# A minibinder against a helical surface of citrate synthase

A tyrosine on a target helix, met by several binder side chains at once, marks this site on citrate synthase from Gammaproteobacteria. All structures and binding effects described here are computed, not measured.

Target sequence: MADTKYWDERNQTIVSSVGHWSGGNDVNVRGYSLMNELMGNVSYLQLVILNATGKFVARNIADWLEVCFMGLSYPDSRIWCNQIAAYAADTNTSVVASATSAILAADSRAYGGSQARKLSMQAQLEMYKNYKEGISLGQIIKSVKFKNGKPIIVGFARPIDRDDERLKPFSDVQKKLGIEQGEYLKFALKLSQYLNEHYQLSINCGGYASAFLLDHGFTPEEGYKINAFAVVSGAVACFNNFEKQSANSFIPMKCQDIEYIGRAPRAIEE

Starting binder sequence: SSELEKKLLGGDKEFESLYDDPDNEDLKDLRETFLAVAAVLYAQHVKRNGSVEEALEMVDRLKGFFRIPVEEYKENN

Structure prediction before any mutation:
């Protein structure tokens, strides 16, 4: 009689649709050859998007999204996820623990970050659907939750007297890369203008990037996955600043300013 | 609900009271974010320093960094 233990030991196969080491010194990534097609030929962010979504985007789309990552990578310890990274360094933990903790902190619903991308994309999809059906912007906005006489729309809560400094670079780079505005971005900018005129609110970089992702066929869940690790670079910089300082030197308090003691202003050399 | 969760919270009723709003999904999520961050840093601190007591003291100080965002959230909502 056959021993069922033999079959149980041979019956361990991982089912995957994303990739595998395919032998012969290569790796399969969603059907692409990592060694022969991707390495050295595509940008890292094209690979990040491919891994996160299964979609291979054009270089210019990925290059624009990399600018979004730069906009989430401020090396400023006043940013809450960066405070967590700095605290990790101050308590003698690893840069890996610091980066992991910063990602987790940035995933909070209350503080935006990764979840805000998904929420803004969801909101914009719903609002644009109603707009295409003939419902006015005024009526669409009045159906959202209000606080203190202002509508709460993720990605559109920037007070007009505190412009988001990232919007101009986002727009300029999009134009430089030859990426036309799609229907979602055009709608988002029209919504921003209406909010500005009636509620003293405007779009922020998250609202802009969310509309950009919708224009390029990404779902809210895909936008969330693409953005999941965007804060890491700034968090690591903040870890580096505190890893060699005295223990317990970084205390939880509101900080209004940074005393910068690093390299003087300089240009990138050619 | 877990033994680790109880250890990380440490019976701190003042801290737990910050999140006493059962209908507020954002505060519930922020509490879970604290537990996730605390678990990571606790484990790494014990691994690097060999002291559960120091790791628990570190987690206790971490609560201060989570108090600030809860207070700011409540002021804005």
């Amino acid at each position: 009689m056959a021993d069922t233990k033999y079959w149980d030991e041979r019956n361990q196969t991982i089912v995957s649709s994303v990739g595998h080491w395919s032998g012969g010194n290569d790796v399969n990534v969603r059907g692409y050859s990592l060694m022969n097609e991707l390495m050295g030929n595509v940008s890292y962010l094209q690979l990040v998007i491919l891994n996160a979504t299964g979609k291979f985007v054009a270089r210019n789309i990925a290059d624009w999204l990399e600018v979004c990552f730069m906009g989430l990578s401020y090396p400023d310890s006043r940013i809450w996820c960066n405070q967590i990274a700095a605290y990790a360094a101050d308590t003698n933990t690893s840069v890996v623990a610091s980066a992991t903790s910063a990602i987790l902190a940035a995933d909070s619903r209350a503080y935006g970050g990764s979840q805000a991308r998904k929420l803004s994309m969801q909101a914009q999809l719903e609002m644009y659907k109603n707009y295409k059906e003939g419902i006015s912007l005024g009526q669409i906005i009045k159906s959202v939750k209000f606080k203190n006489g202002k509508p709460i729309i993720v990605g559109f809560a920037r007070p007009i007297d505190r412009d988001d400094e990232r919007l101009k670079p986002f727009s300029d780079v999009q134009k430089k890369l030859g990426i036309e505005q799609g229907e979602y971005l055009k709608f988002a900018l029209k919504l921003s203008q209406y909010l500005n005129e009636h509620y003293q609110l405007s779009i922020n970089c998250g609202g802009y990037a969310s509309a950009f992702l919708l224009d390029h066929g990404f779902t809210p869940e895909e936008g969330y996955k693409i953005n999941a690790f965007a804060v890491v670079s700034g968090a690591v910089a903040c870890f580096n600043n505190f890893e060699k300082q005295s223990a317990n030197s970084f205390i939880p308090m509101k900080c209004q300013d940074i005393e910068y003691i690093g390299r003087a202003p300089r240009a990138i050399e050619e | 609900s877990s033994e680790l969760e109880k250890k990380l919270l440490g019976g701190d009723k003042e801290f737990e009271s910050l999140y006493d709003d059962p209908d507020n999904e954002d505060l519930k999520d922020l509490r879970e974010t604290f537990l996730a961050v605390a678990a990571v840093l606790y484990a790494q601190h014990v691994k690097r320093n060999g002291s559960v007591e120091e790791a628990l003291e570190m987690v206790d100080r971490l609560k201060g960094f989570f108090r600030i965002p809860v207070e700011e959230y409540k002021e804005n909502n």

That tyrosine, target Tyr87, faces helix 4 of the 77-residue binder, while helix 3 runs along target Ala97 to Leu104. Each mutant is compared with the parent sequence, the best design up to that point.

## The end of helix 4

The binder mutation p.Pro69Ala leaves predicted binding essentially unchanged and is not retained. Like proline, alanine packs against target Trp80 and Tyr111 and makes a backbone hydrogen bond to Tyr111, so the ring appears dispensable.

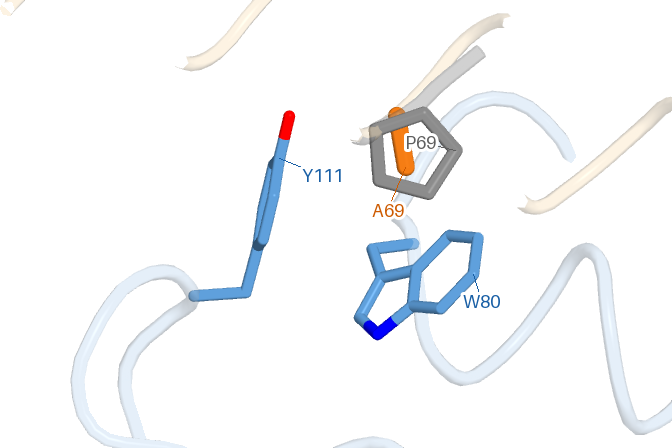
The mutation p.Pro69Ala beside target Trp80 and Tyr111, with the old side chain gray, the new one orange and target residues blue. These views use one predicted model apiece and draw its polar contacts as dashes; the description keeps to bonds found in a majority of the models.

With p.Glu72Leu, predicted binding is weaker. Binder Glu72 hydrogen-bonds to target Tyr111, whereas leucine has no polar group to offer and only grazes that residue. The parent sequence stands.

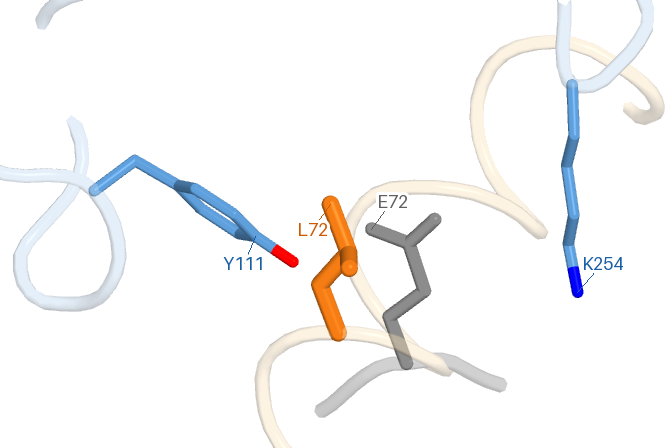
The mutation p.Glu72Leu with target Tyr111 and Lys254.

## Helix 3 and the Ser94 loop

The mutation p.Gln44Asp is predicted to stabilize the complex. Binder Gln44 only rests against target Ala97; aspartate keeps that contact and adds hydrogen bonds to the side chain and backbone of target Ser94. The shorter side chain probably places its oxygens at a suitable distance from this loop. This mutant becomes the parent sequence.

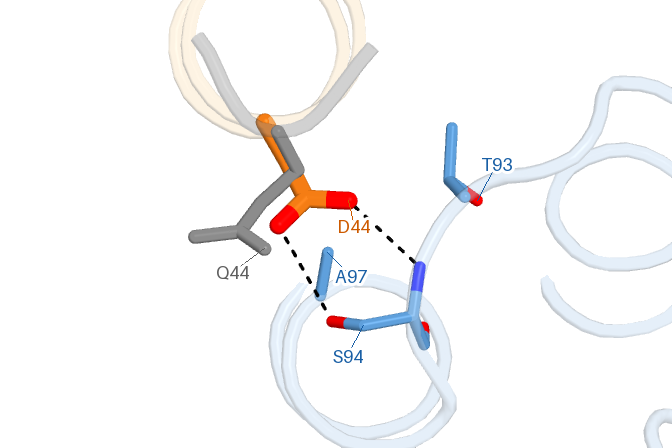
The mutation p.Gln44Asp with target Thr93, Ser94 and Ala97.

## Contacts across both helices

Together, p.Leu30Gly and p.Pro69Ser are predicted to destabilize the complex. Glycine gives up the packing of binder Leu30 on target Ala110, and Ser69 still touches target Trp80 but loses Tyr111. Glycine also tends to loosen helices. Either mutation could be responsible, and neither is kept.

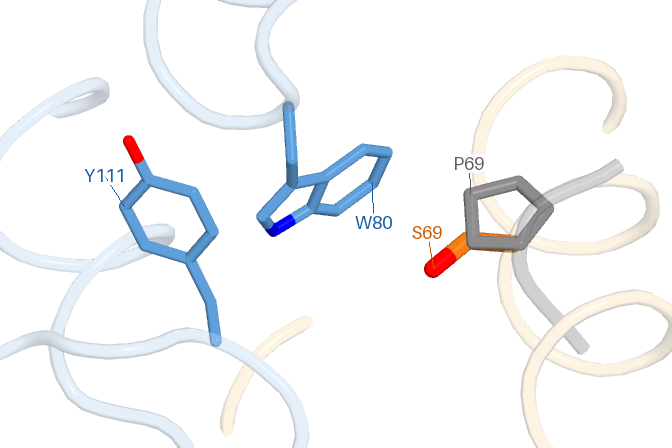
The mutation p.Pro69Ser with target Trp80 and Tyr111.

Predicted binding is weaker for p.Asn49Gly combined with p.Leu62Lys. Glycine removes the hydrogen bonds from binder Asn49 to the side chain and backbone of target Asn92. Lys62 preserves leucine's packing on target Tyr87, reaches Thr91 and forms a salt bridge with Asp90. These gains apparently fail to offset the pair's costs, and the parent sequence stays.

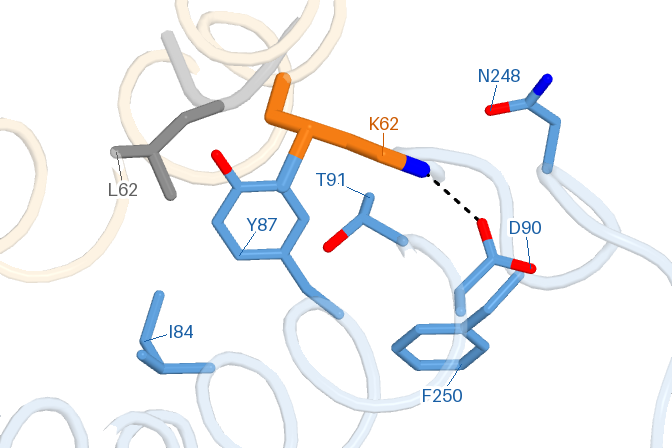
The mutation p.Leu62Lys with target Tyr87, Asp90 and Thr91 among the surrounding residues.

The pair p.Ala36Ile and p.Glu72Phe gives much weaker predicted binding and is discarded. Binder residue 36 meets target Leu104 before and after, although neighboring Val40 loses target Thr100. In this parent sequence Glu72 lies against target Lys254; phenylalanine leaves it and scarcely reaches Tyr111. A hydrophobic residue may again suit position 72 poorly, but the bulk of Ile36 could also contribute.

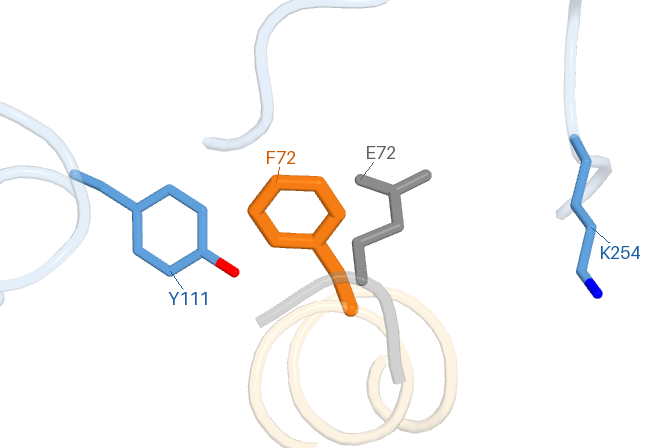
The mutation p.Glu72Phe with target Tyr111 and Lys254.

## Outside the contact surface

Introducing p.Ala43Pro has no clear effect on predicted binding. Neither residue at this helix 3 position makes a lasting target contact, although a few contacts elsewhere lapse. Proline usually strains a helix but appears tolerated; the parent sequence is unchanged.

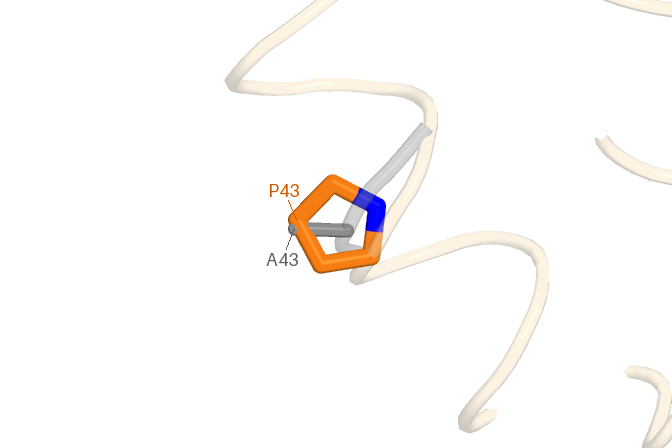
The mutation p.Ala43Pro, with no target residue near enough to draw.

The mutation p.Lys7Leu is predicted to be neutral and is not adopted. It removes a charge from binder helix 1, where neither side chain engages the target.

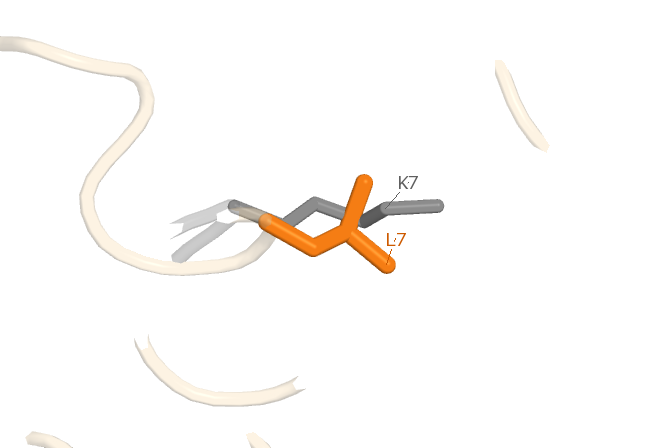
The mutation p.Lys7Leu, with no target residue in range.

## The polar rim around Tyr87

Combining p.Asn49Asp with p.Arg61Leu is predicted to destabilize the complex strongly. Although similar in size to asparagine, Asp49 loses both hydrogen bonds to target Asn92, perhaps because it lacks the amide donor. Binder Arg61 packs on target Tyr87 and hydrogen-bonds to Asn248, while the shorter, nonpolar leucine just brushes Tyr87. Binder His45 also loses its hydrogen bond to the target Thr91 backbone. The two mutations' effects cannot be separated, and both are dropped.

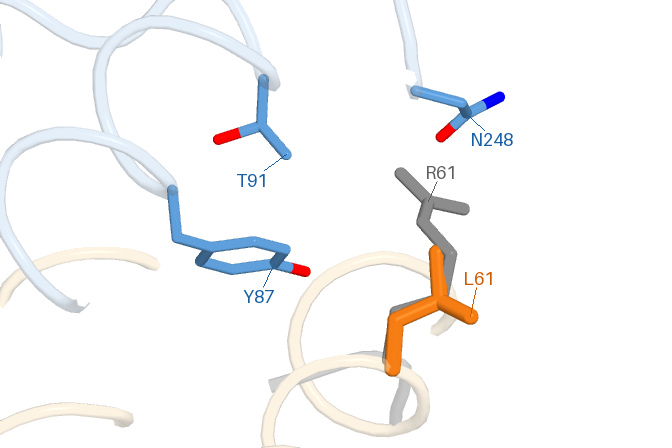
The mutation p.Arg61Leu with target Tyr87, Thr91 and Asn248.

## Helix 2 and the main helix pair

Predicted binding is about the same with p.Glu16Asp, which is not carried forward. It shortens an acidic side chain on binder helix 2, and neither version holds a target contact.

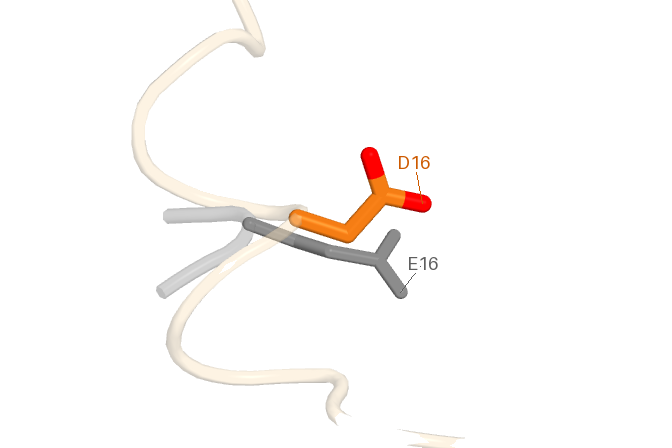
The mutation p.Glu16Asp, with no target residue close enough to show.

With p.Ala39Ser and p.Pro69Ala together, predicted binding is stronger, and this mutant becomes the parent sequence. Binder residue 39 makes no persistent target contact in either form, and Ala69 reproduces proline's contacts with target Trp80 and Tyr111. Because p.Pro69Ala alone is neutral in the starting design, the gain may involve Ser39 or the presence of Asp44. The contacts offer no clear explanation.

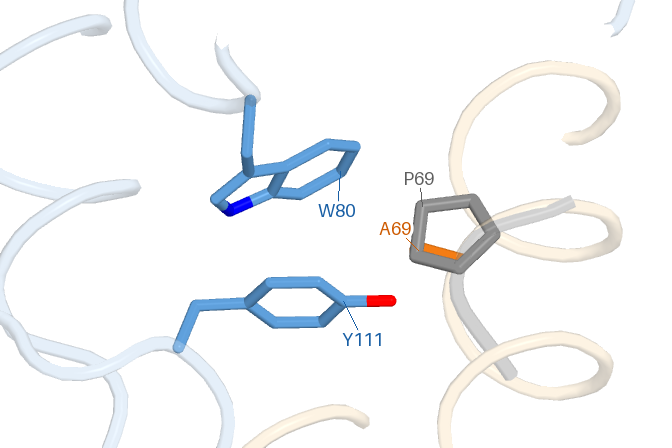
The mutation p.Pro69Ala with target Trp80 and Tyr111.

In this parent sequence, p.Ala43Pro is predicted to stabilize the complex and is retained. Position 43 still stays clear of the target, but nearby binder His45 gains packing on target Thr91 and Thr93, while binder Val37 loses target Leu104. A subtle shift of helix 3 is one possible cause. Given its earlier neutral result, any benefit seems to depend on the surrounding sequence.

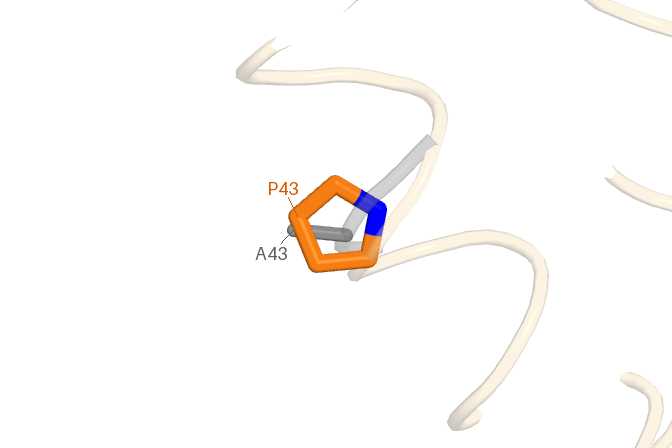
The mutation p.Ala43Pro, with no target residue near enough to draw.

## The aromatic patch and flanking loops

The pair p.Asp29Glu and p.Phe65Met weakens predicted binding and is set aside. Glu29 keeps aspartate's contacts with target Arg109 and adds a salt bridge there, but loses a hydrogen bond to Gln115. Binder Phe65 spans target Tyr87, Phe250, Ile251 and Pro252, whereas methionine touches only Gln83 and Tyr87. Losing the broad ring against this hydrophobic loop is a plausible cause, though it is not tested alone.

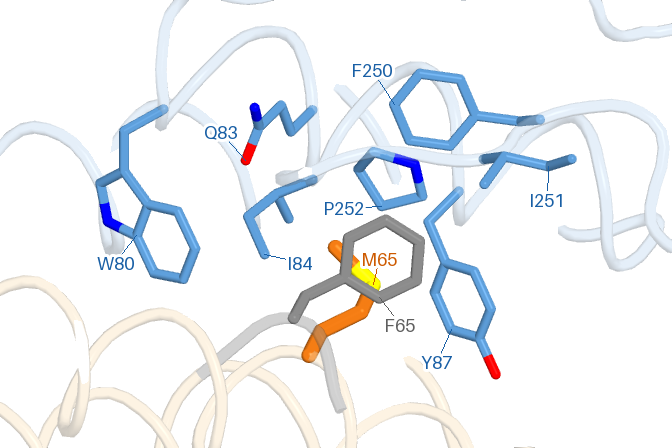
The mutation p.Phe65Met with target Gln83, Tyr87, Phe250, Ile251 and Pro252 among the residues drawn.

For p.Asp44Asn with p.Leu62Thr, predicted binding is much weaker, and the parent sequence remains. Asn44 keeps aspartate's contacts with target Ser94 and Ala97. Thr62 still packs on target Tyr87 and adds hydrogen bonds to it, while binder Leu41 shifts from target Ala97 and Ser101 toward Tyr87 and Thr93. Altered helix packing or the lost charge may matter, but the local contacts do not explain so large a drop.

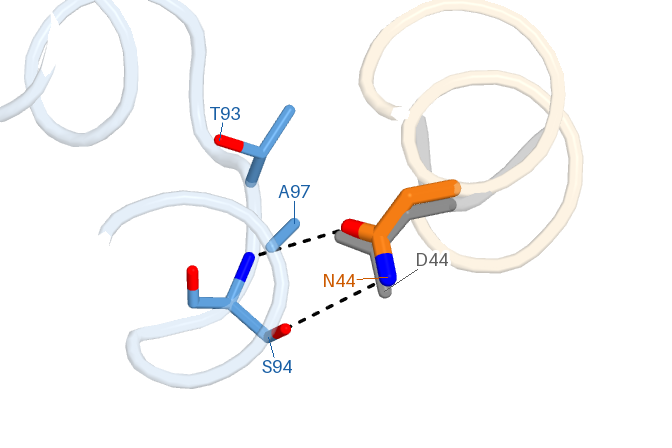
The mutation p.Asp44Asn with target Thr93, Ser94 and Ala97.

## Preferences of the site

The best design carries p.Ala39Ser, p.Ala43Pro, p.Gln44Asp and p.Pro69Ala. Its interface is confidently modelled, and its predicted binding is much stronger than that of the starting design.

Final binder sequence: SSELEKKLLGGDKEFESLYDDPDNEDLKDLRETFLAVASVLYPDHVKRNGSVEEALEMVDRLKGFFRIAVEEYKENN

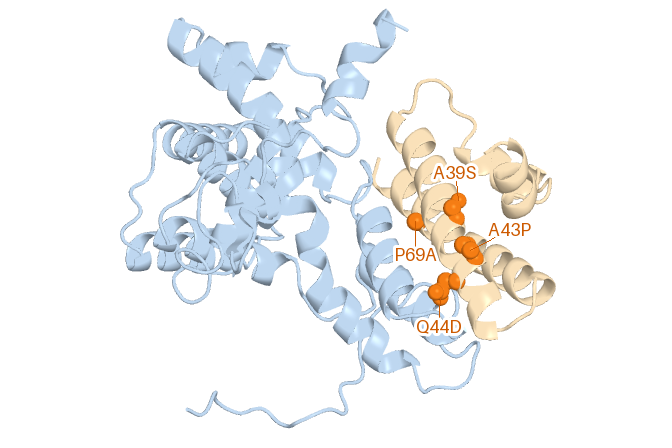
The final complex, with the target pale blue, the binder pale orange and side chains that differ from the start as orange spheres.

The predictions favor a nonpolar center with hydrogen bonds at its edges. Binder Ala36, Val37, Val40 and Leu41 cover the target helix from Ala97 to Leu104. Met58, Arg61, Leu62 and Phe65 surround target Tyr87, with the Phe65 ring extending to the Phe250 loop. Alanine or proline serves at binder position 69, against target Trp80 and Tyr111.

At the edges, the clearest support is for aspartate at binder position 44, facing target Ser94, and glutamate over leucine at 72. Evidence from paired mutations also favors keeping Leu30, Asn49, Arg61, Leu62 and Phe65. The models argue against replacing polar edge residues with hydrophobic ones, and against trading established packing for a new salt bridge or hydrogen bond.